# Nanobody mutations against a YdhG-like protein

The target is a YdhG-like domain-containing protein from Sphingomonadales: MAQGNKTVATGEAVEDMLSRIEPPERQADARVLAALMARLSGEPATMWGPAIVGFGRYHYRYDSGREGDSLRIGFASRKAELVLYLAGLDDADMTALGKHRRGKGCLYVKRLRDIDMAALERLIIKSLAHMDEAYPR

The starting nanobody binder, numbered sequentially like the target: QVQLQESGGGLVQAGGSLRLSCAASERSAFLIVMGWYRQAPGKEREFVATIQNIGLPDYADSVKGRFTISRDNAKNTVYLQMNSLKPEDTAVYYCAAQRLLRRGSTDYWGQGTQVTVSS

Backbone model:
Amino acid sequence: MAQGNKTVATGEAVEDMLSRIEPPERQADARVLAALMARLSGEPATMWGPAIVGFGRYHYRYDSGREGDSLRIGFASRKAELVLYLAGLDDADMTALGKHRRGKGCLYVKRLRDIDMAALERLIIKSLAHMDEAYPR
Amino acid sequence: QVQLQESGGGLVQAGGSLRLSCAASERSAFLIVMGWYRQAPGKEREFVATIQNIGLPDYADSVKGRFTISRDNAKNTVYLQMNSLKPEDTAVYYCAAQRLLRRGSTDYWGQGTQVTVSS
């Protein structure tokens, strides 16, 4: 049964999910990404549902009065690629990144070795700044 | 401005299925959450389902197990698969979304699509 914006036990729950990622090279990439996002955000890794690792939190509210919480940045390991949840990025920001696809508020990357990690770091910093402006802490 | 375009409504017999779609017109708009509300004649508009951009869904109790919400972030589109439909599901179904702004967010609503479930 899906639970909304529930926080699960930190650290241990994340490690359980990471240890199940296949193949080993994607698991290694996910561990690098988790460490990078934790360092740049200053936030601990937290599970969002069964498969999404998030860092930080913001609160949203509909005009109807309905509300919820979500992660500021994060990622998931899908069967064929990593999905990075990074809002506030422009097309111009991507020119130095390397091999990727874009979705709304996210990036799809098959392997971290396919991209420039310094460029990725700059994108994460930009996305965090964007979220801090949109939802001050 | 974001325009939300619904499709997939119609008439169906009880026990049947329909799939609603809602596409957002603004390609660059970050929609932090998309979802569906409905309004039957003489009733207030009620929540049906939402899904965050990260894929986490939420459902009204009355539709859990029968309806499935999903989204495609590349297409900025949300879907509602409605199974085991009942006459009480008859309503106008509205797509809704929140767009992230420089500060906070703002809501957008579609025009609605009619779903009619005959007994």
């Amino acid at each position: 049964m899906a639970q909304g914006n529930k926080t699960v036990a930190t650290g241990e729950a994340v490690e359980d999910m990471l240890s199940r990622i296949e193949p080993p090279e994607r698991q290694a990439d996910a561990r690098v990404l988790a460490a990078l996002m934790a360092r740049l955000s200053g936030e601990p890794a937290t599970m969002w549902g069964p498969a999404i690792v998030g860092f930080g939190r913001y609160h949203y509210r509909y005009d109807s009065g309905r509300e919820g919480d979500s992660l500021r940045i994060g990622f998931a390991s899908r069967k064929a690629e990593l999905v990075l949840y990074l809002a506030g990025l422009d097309d111009a920001d991507m020119t130095a990144l390397g091999k990727h696809r874009r979705g709304k508020g996210c990036l799809y990357v098959k392997r971290l070795r396919d991209i420039d990690m310094a460029a990725l770091e700059r994108l994460i910093i930009k996305s965090l700044a964007h979220m801090d402006e949109a939802y001050p802490r | 401005q974001v325009q939300l375009q619904e499709s997939g409504g119609g008439l169906v017999q009880a026990g049947g299925s329909l799939r609603l779609s809602c596409a957002a017109s603004e390609r660059s708009a970050f929609l932090i959450v998309m979802g569906w509300y409905r309004q039957a004649p003489g009733k207030e508009r009620e929540f049906v389902a939402t899904i965050q951009n990260i894929g986490l869904p939420d459902y009204a109790d009355s539709v859990k197990g029968r309806f499935t919400i999903s989204r495609d972030n590349a297409k900025n589109t949300v879907y509602l698969q409605m199974n085991s439909l009942k006459p009480e599901d008859t309503a106008v179904y509205y797509c809704a979304a929140q767009r992230l702004l420089r500060r906070g967010s703002t809501d957008y609503w579609g025009q609605g699509t009619q779903v009619t479930v005959s007994s």

All structures and binding effects here are computed, not measured.

## T50V + D58M + L101D

Binder T50 rests on target Y62, D58 forms a salt bridge with target R66, and L101 grazes target H130 and A134. What does T50V + D58M + L101D do?

Prediction: The modelled interaction gets much weaker, and no reliable pose emerges. Losing the salt bridge is a plausible cause, though no mutation is tested alone.

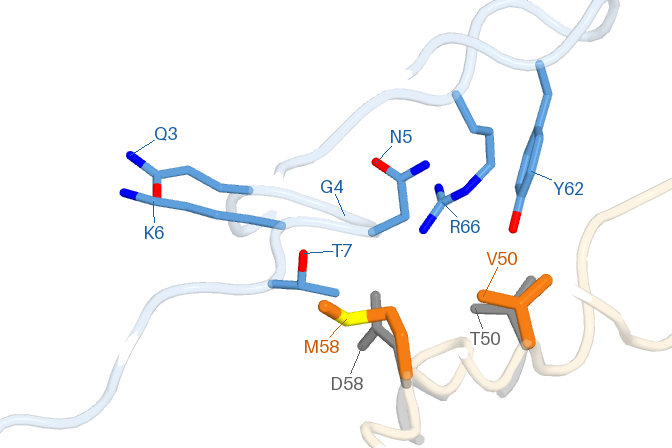
D58M and T50V near target Y62 and R66, with old side chains gray, new ones orange and target residues blue. Each close-up shows one of several predicted models, with close polar atoms joined by dashes; the discussion ignores those that don't recur across predictions.

## A29I + Q98A

Binder A29 brushes target K104, while Q98 lies against target Y62 and hydrogen-bonds to the target's R61 backbone. How does A29I + Q98A fare?

Prediction: Predicted binding is about the same, so the start remains the running best. Both light and packing contacts persist, and the lost hydrogen bond appears dispensable.

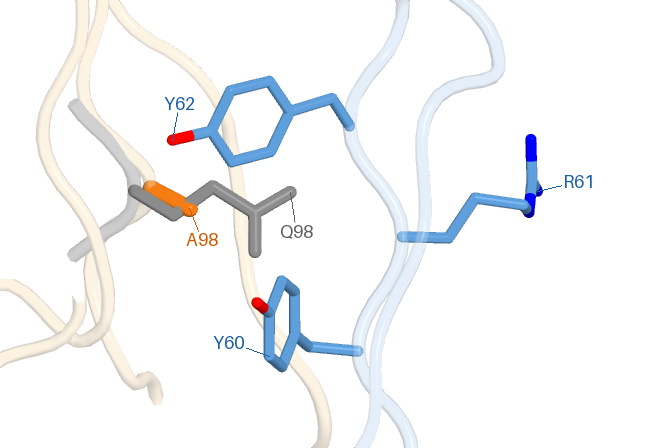
Q98A beside target Y60, R61 and Y62.

## I54W + L56T + R102N

In CDR2, binder I54 and L56 cover target W48, I52, L71 and Y85. Binder R102 pairs with target E133 and bonds to the target's A134 backbone. What follows from I54W + L56T + R102N?

Prediction: The variant greatly underperforms in silico and cannot be placed confidently. Tryptophan may crowd the hydrophobic patch, threonine offers it less nonpolar surface, and asparagine cannot form a salt bridge.

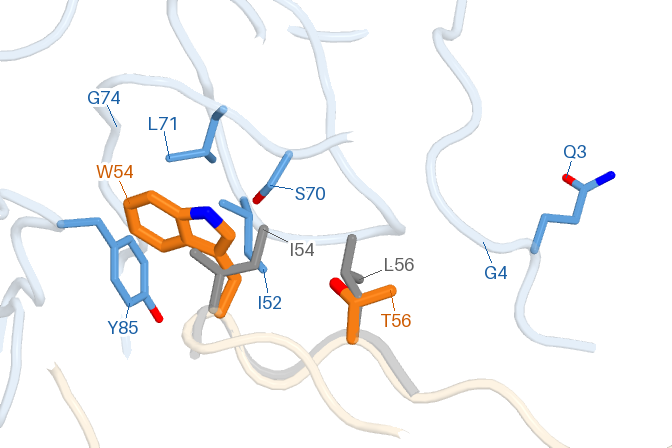
I54W and L56T, overlaid on the earlier pose, near target I52, L71 and Y85.

## S28E + A29R + D107F

Binder S28 and A29 skim target K104. Binder D107 contacts target Y62 and D63, bonding to the latter's backbone despite their like charges. What about S28E + A29R + D107F?

Prediction: The combination is computed to be strongly unfavorable. Binder E28 and R29 stay peripheral, F107 keeps the packing without the hydrogen bond, and F30 loses target K104. These losses may outweigh any relief from charge repulsion.

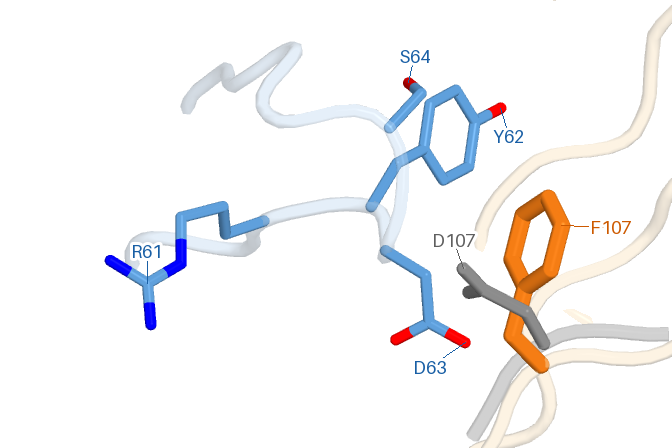
D107F beside target Y62, D63 and S64.

## F30L + N53H

Binder F30, in CDR1, sits against target A87, K104 and G105, while N53 lightly touches target Y58 and Y85. How does F30L + N53H compare?

Prediction: Predicted binding is stronger, making this the running best. Leucine keeps phenylalanine's partners, and histidine additionally grazes target K104 and G105. Binder I32 loses target Y60, but the I54 backbone gains a hydrogen bond to target Y85, suggesting a better-seated CDR2.

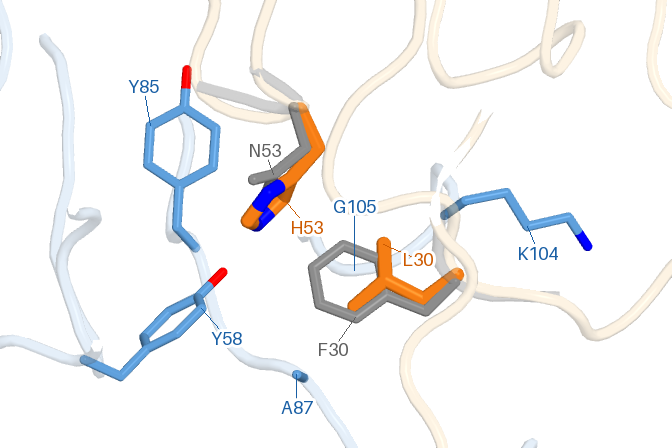
F30L and N53H among target Y58, Y85, A87, K104 and G105.

## Q98M + L101G + D107T

In CDR3, binder Q98 and D107 bond to the backbones of target R61 and D63, and L101 skims a target helix. What comes of Q98M + L101G + D107T?

Prediction: This variant outperforms in silico and becomes the running best. Both bonds disappear, as does the one to target Y85, but methionine lies along target Y60, R61 and Y62, and threonine keeps aspartate's packing. Broader nonpolar contact and less repulsion from target D63 may explain the gain.

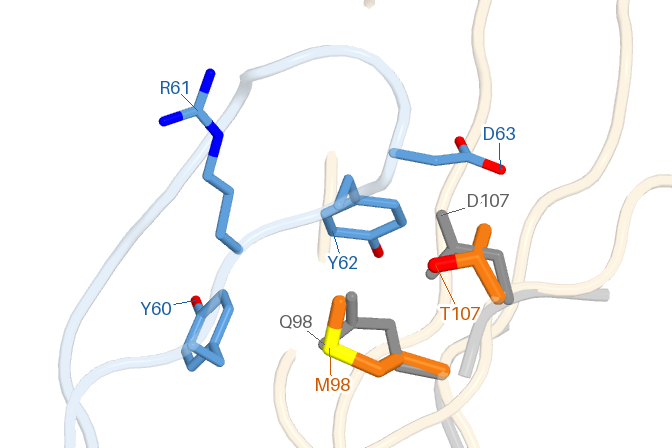
Q98M and D107T along target Y60 through D63.

## A29L + L30V

Binder A29 grazes target K104, and L30 contacts target A87, K104 and G105. What does A29L + L30V change?

Prediction: The modelled interaction gets weaker. Binder L29 remains marginal, V30 retains only target G105, and W109 loses a hydrogen bond to target D63. Valine is probably too short for this site.

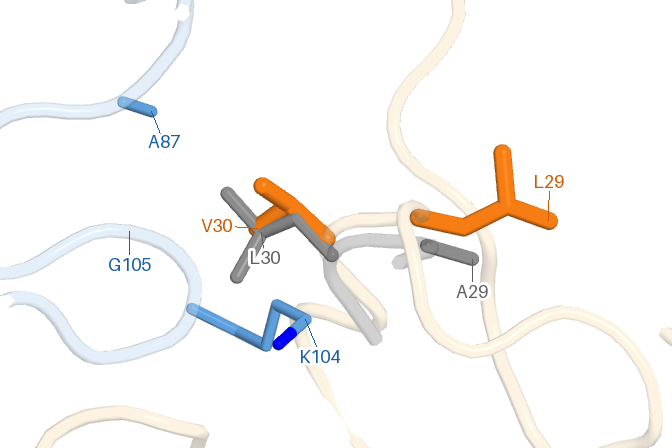
A29L and L30V near target A87, K104 and G105.

## Q52I + D58E

Binder Q52 hydrogen-bonds to target S70 and the target's D69 backbone, while D58 pairs with target R66. How does Q52I + D58E perform?

Prediction: Predicted binding is much weaker, with no dependable pose. Glutamate preserves the charge, so suspicion falls on isoleucine, whose side chain cannot hydrogen-bond.

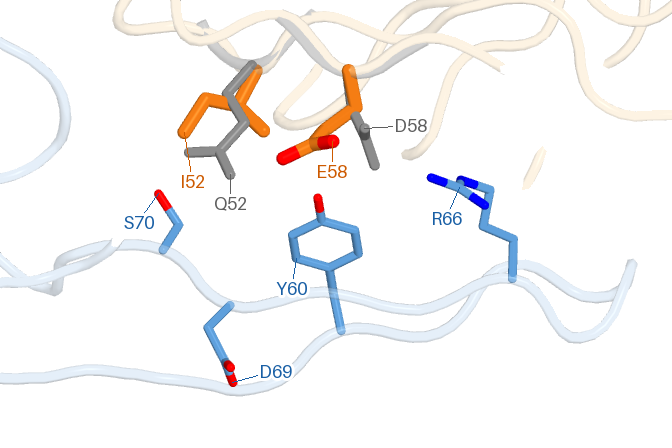
Q52I and D58E, overlaid on the earlier pose, near target R66, D69 and S70.

## Q52M + T107N

With binder Q52 bonded to target D69 and S70, and T107 against target Y62 and D63, what does Q52M + T107N do?

Prediction: The pair is computed to be highly unfavorable, leaving the pose uncertain. Methionine approximates glutamine's size but lacks its amide, again suggesting that the hydrogen bonds matter. T107N may also contribute.

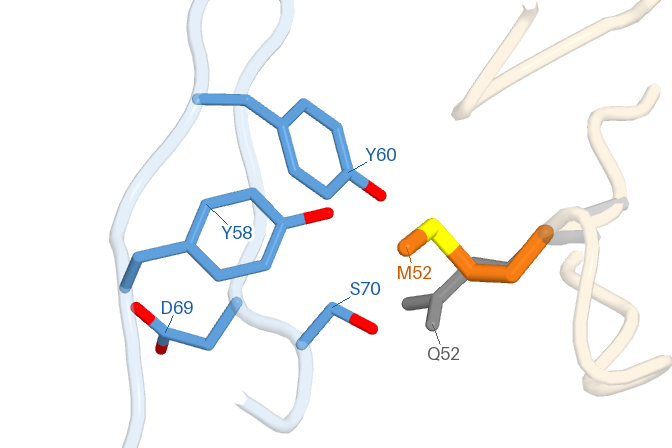
Q52M, overlaid on the earlier pose, near target Y60, D69 and S70.

## D58E + L100F + S105I

Binder D58 pairs with target R66, while binder L100 leans on target Y135 and S105 hydrogen-bonds to it. What happens with D58E + L100F + S105I?

Prediction: It underperforms by a wide margin in silico, without a trustworthy pose. Phenylalanine may crowd the target helix, and isoleucine removes serine's bonding hydroxyl.

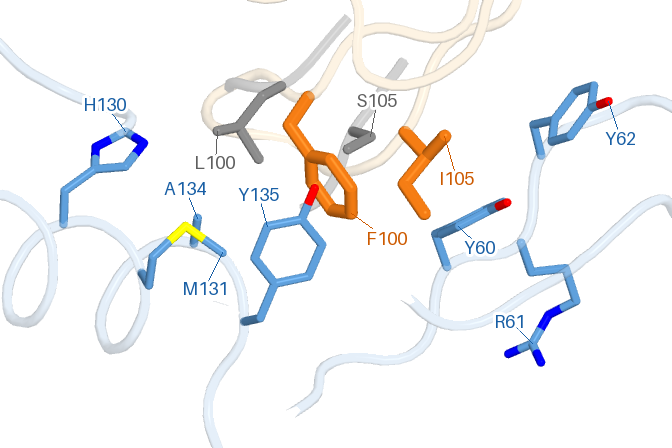
L100F and S105I near target Y60, Y62, A134 and Y135.

## M34F + S105W

Binder M34 just reaches target Y62, and S105 bonds to target Y135. How does M34F + S105W fare?

Prediction: The modelled interaction gets far weaker, and its geometry is unresolved. One or both aromatic side chains may be too bulky.

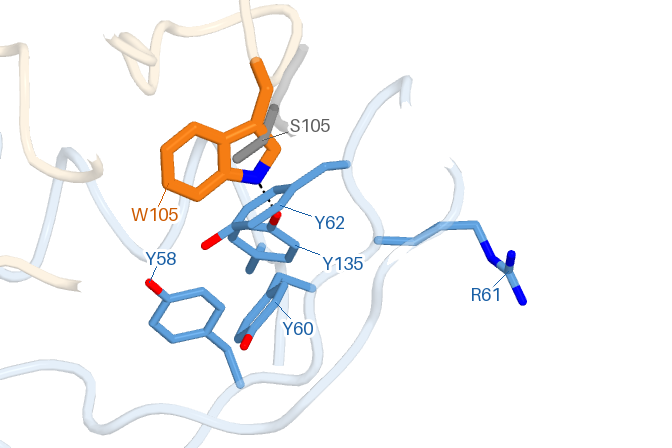
S105W near target Y60, Y62 and Y135.

## D58E + G104K

Binder D58 pairs with target R66, and G104 shares a backbone hydrogen bond with target A134. What results from D58E + G104K?

Prediction: The change is computed to be favorable and gives a new running best. The pose shifts: glutamate keeps the salt bridge, while the new lysine gives up the backbone bond and only brushes target Y62. Binder I32 gains target Y60 and Y62, though L30, V33 and T50 each lose a contact. The rearrangement may underlie the benefit, and D58E alone seems unlikely to explain the earlier setbacks.

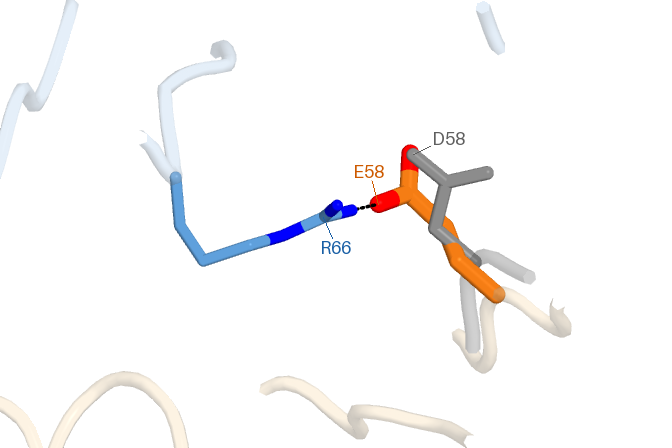
D58E beside target R66.

## G101L + T107D

The backbone of binder G101 now bonds to target Y135, and T107 hydrogen-bonds to target D63 and S64. What if G101L + T107D restores the starting residues?

Prediction: Predicted binding is far weaker. Those bonds vanish, leucine only skims target A134 and Y135, and aspartate sits near target D63. Charge repulsion and the loss of glycine's backbone freedom are plausible causes.

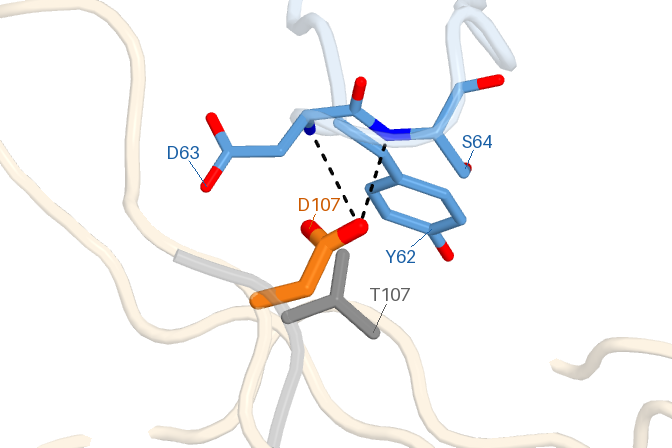
T107D beside target Y62, D63 and S64.

## I54F + L56I

Binder I54 contacts target I52, L71 and Y85, its backbone bonding to the last, and L56 rests on target W48 and I52. How does I54F + L56I compare?

Prediction: It substantially underperforms in silico. The packing partners remain and phenylalanine adds target W48, but the backbone bond goes, along with some packing by binder N73 and R102. This patch seems to select for shape as well as hydrophobicity.

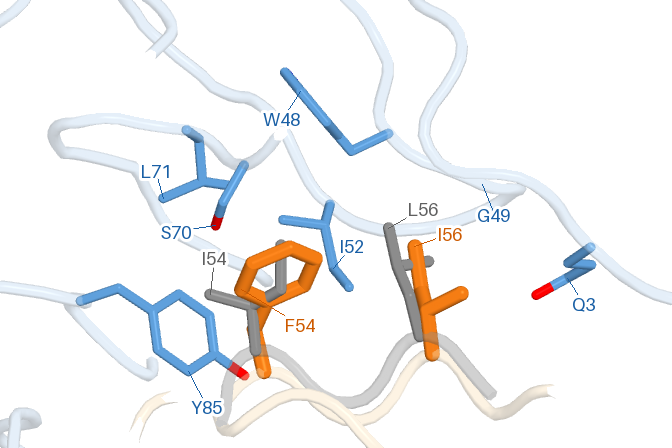
I54F and L56I near target W48, I52, L71 and Y85.

## I32N + H53W

Binder I32 nestles among target Y58, Y60 and Y62, while H53 grazes target Y58, Y85 and G105. What does I32N + H53W bring?

Prediction: The modelled interaction gets weaker. Tryptophan bonds to target Y58 and contacts target L71, Y85, A87 and G105, while asparagine bonds to target Y135. Leaving the tyrosine cluster, together with lost CDR3 contacts, probably costs more than these gains return.

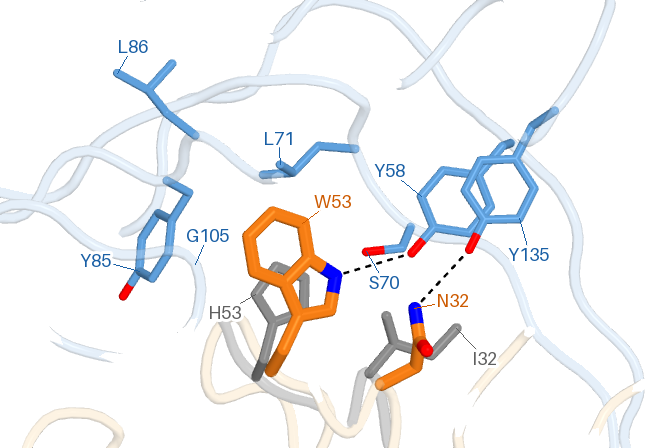
I32N and H53W near target Y58, L71, Y85 and Y135.

## Q52Y + R102F + S105K

Binder Q52 bonds to target Y60, D69 and S70. Binder R102 lies on target Y135 and P136, and its backbone and that of S105 bond to target A134 and D63, respectively. What about Q52Y + R102F + S105K?

Prediction: The set is computed to be very unfavorable and yields no convincing pose. Tyrosine probably cannot reproduce glutamine's bonding geometry, although the CDR3 mutations could also be responsible.

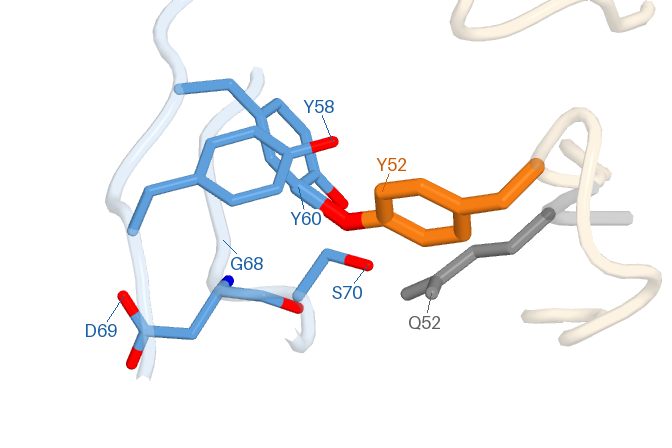
Q52Y, overlaid on the earlier pose, near target Y60, D69 and S70.

## L100I + S105F

Binder L100 fits against target H130, M131, A134 and Y135, and S105 shares a backbone bond with target D63. What does L100I + S105F do?

Prediction: Predicted binding is much weaker. Isoleucine retains only target Y135, and phenylalanine trades the backbone bond for contact with target Y60 and Y135. Binder R99 also loses its bond to target Y62, suggesting that altered branching or added bulk displaces CDR3.

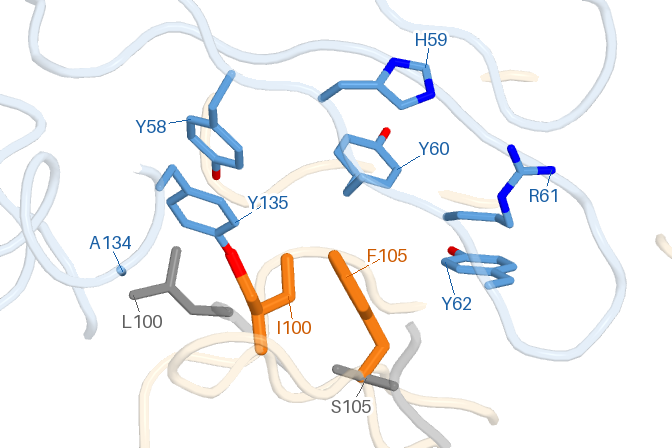
L100I and S105F near target Y60, Y62, A134 and Y135.

## The final design

The overall best carries F30L + N53H + D58E + Q98M + L101G + G104K + D107T. Its interface is confidently modelled, and its predicted binding is much stronger than the starting design's.

Its sequence: QVQLQESGGGLVQAGGSLRLSCAASERSALLIVMGWYRQAPGKEREFVATIQHIGLPEYADSVKGRFTISRDNAKNTVYLQMNSLKPEDTAVYYCAAMRLGRRKSTTYWGQGTQVTVSS

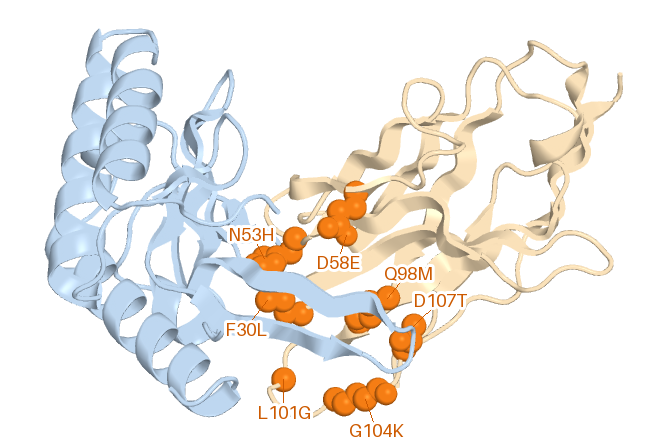
The final complex, with the target pale blue, the binder pale orange and mutated side chains as orange spheres.

## What does this target want from a binder?

Because every variant combines mutations, individual preferences are inferences. The predictions favor well-fitted nonpolar side chains: binder L30 on the target's K104 loop, I32 and M98 on the tyrosine cluster around target Y62, I54 and L56 on the patch around target I52, and L100 on the target helix.

They also favor specific polar partners: glutamine at binder position 52 for target Y60, D69 and S70, an acid at 58 for target R66, and neutral threonine at 107 for target D63 and S64. Small residues at binder 101 and 105 appear to let the CDR3 backbone make its own hydrogen bonds.

The predictions argue against replacing binder Q52, shortening L30, making I32 polar, adding bulk at 54, 100 or 105, and placing a negative charge beside target D63.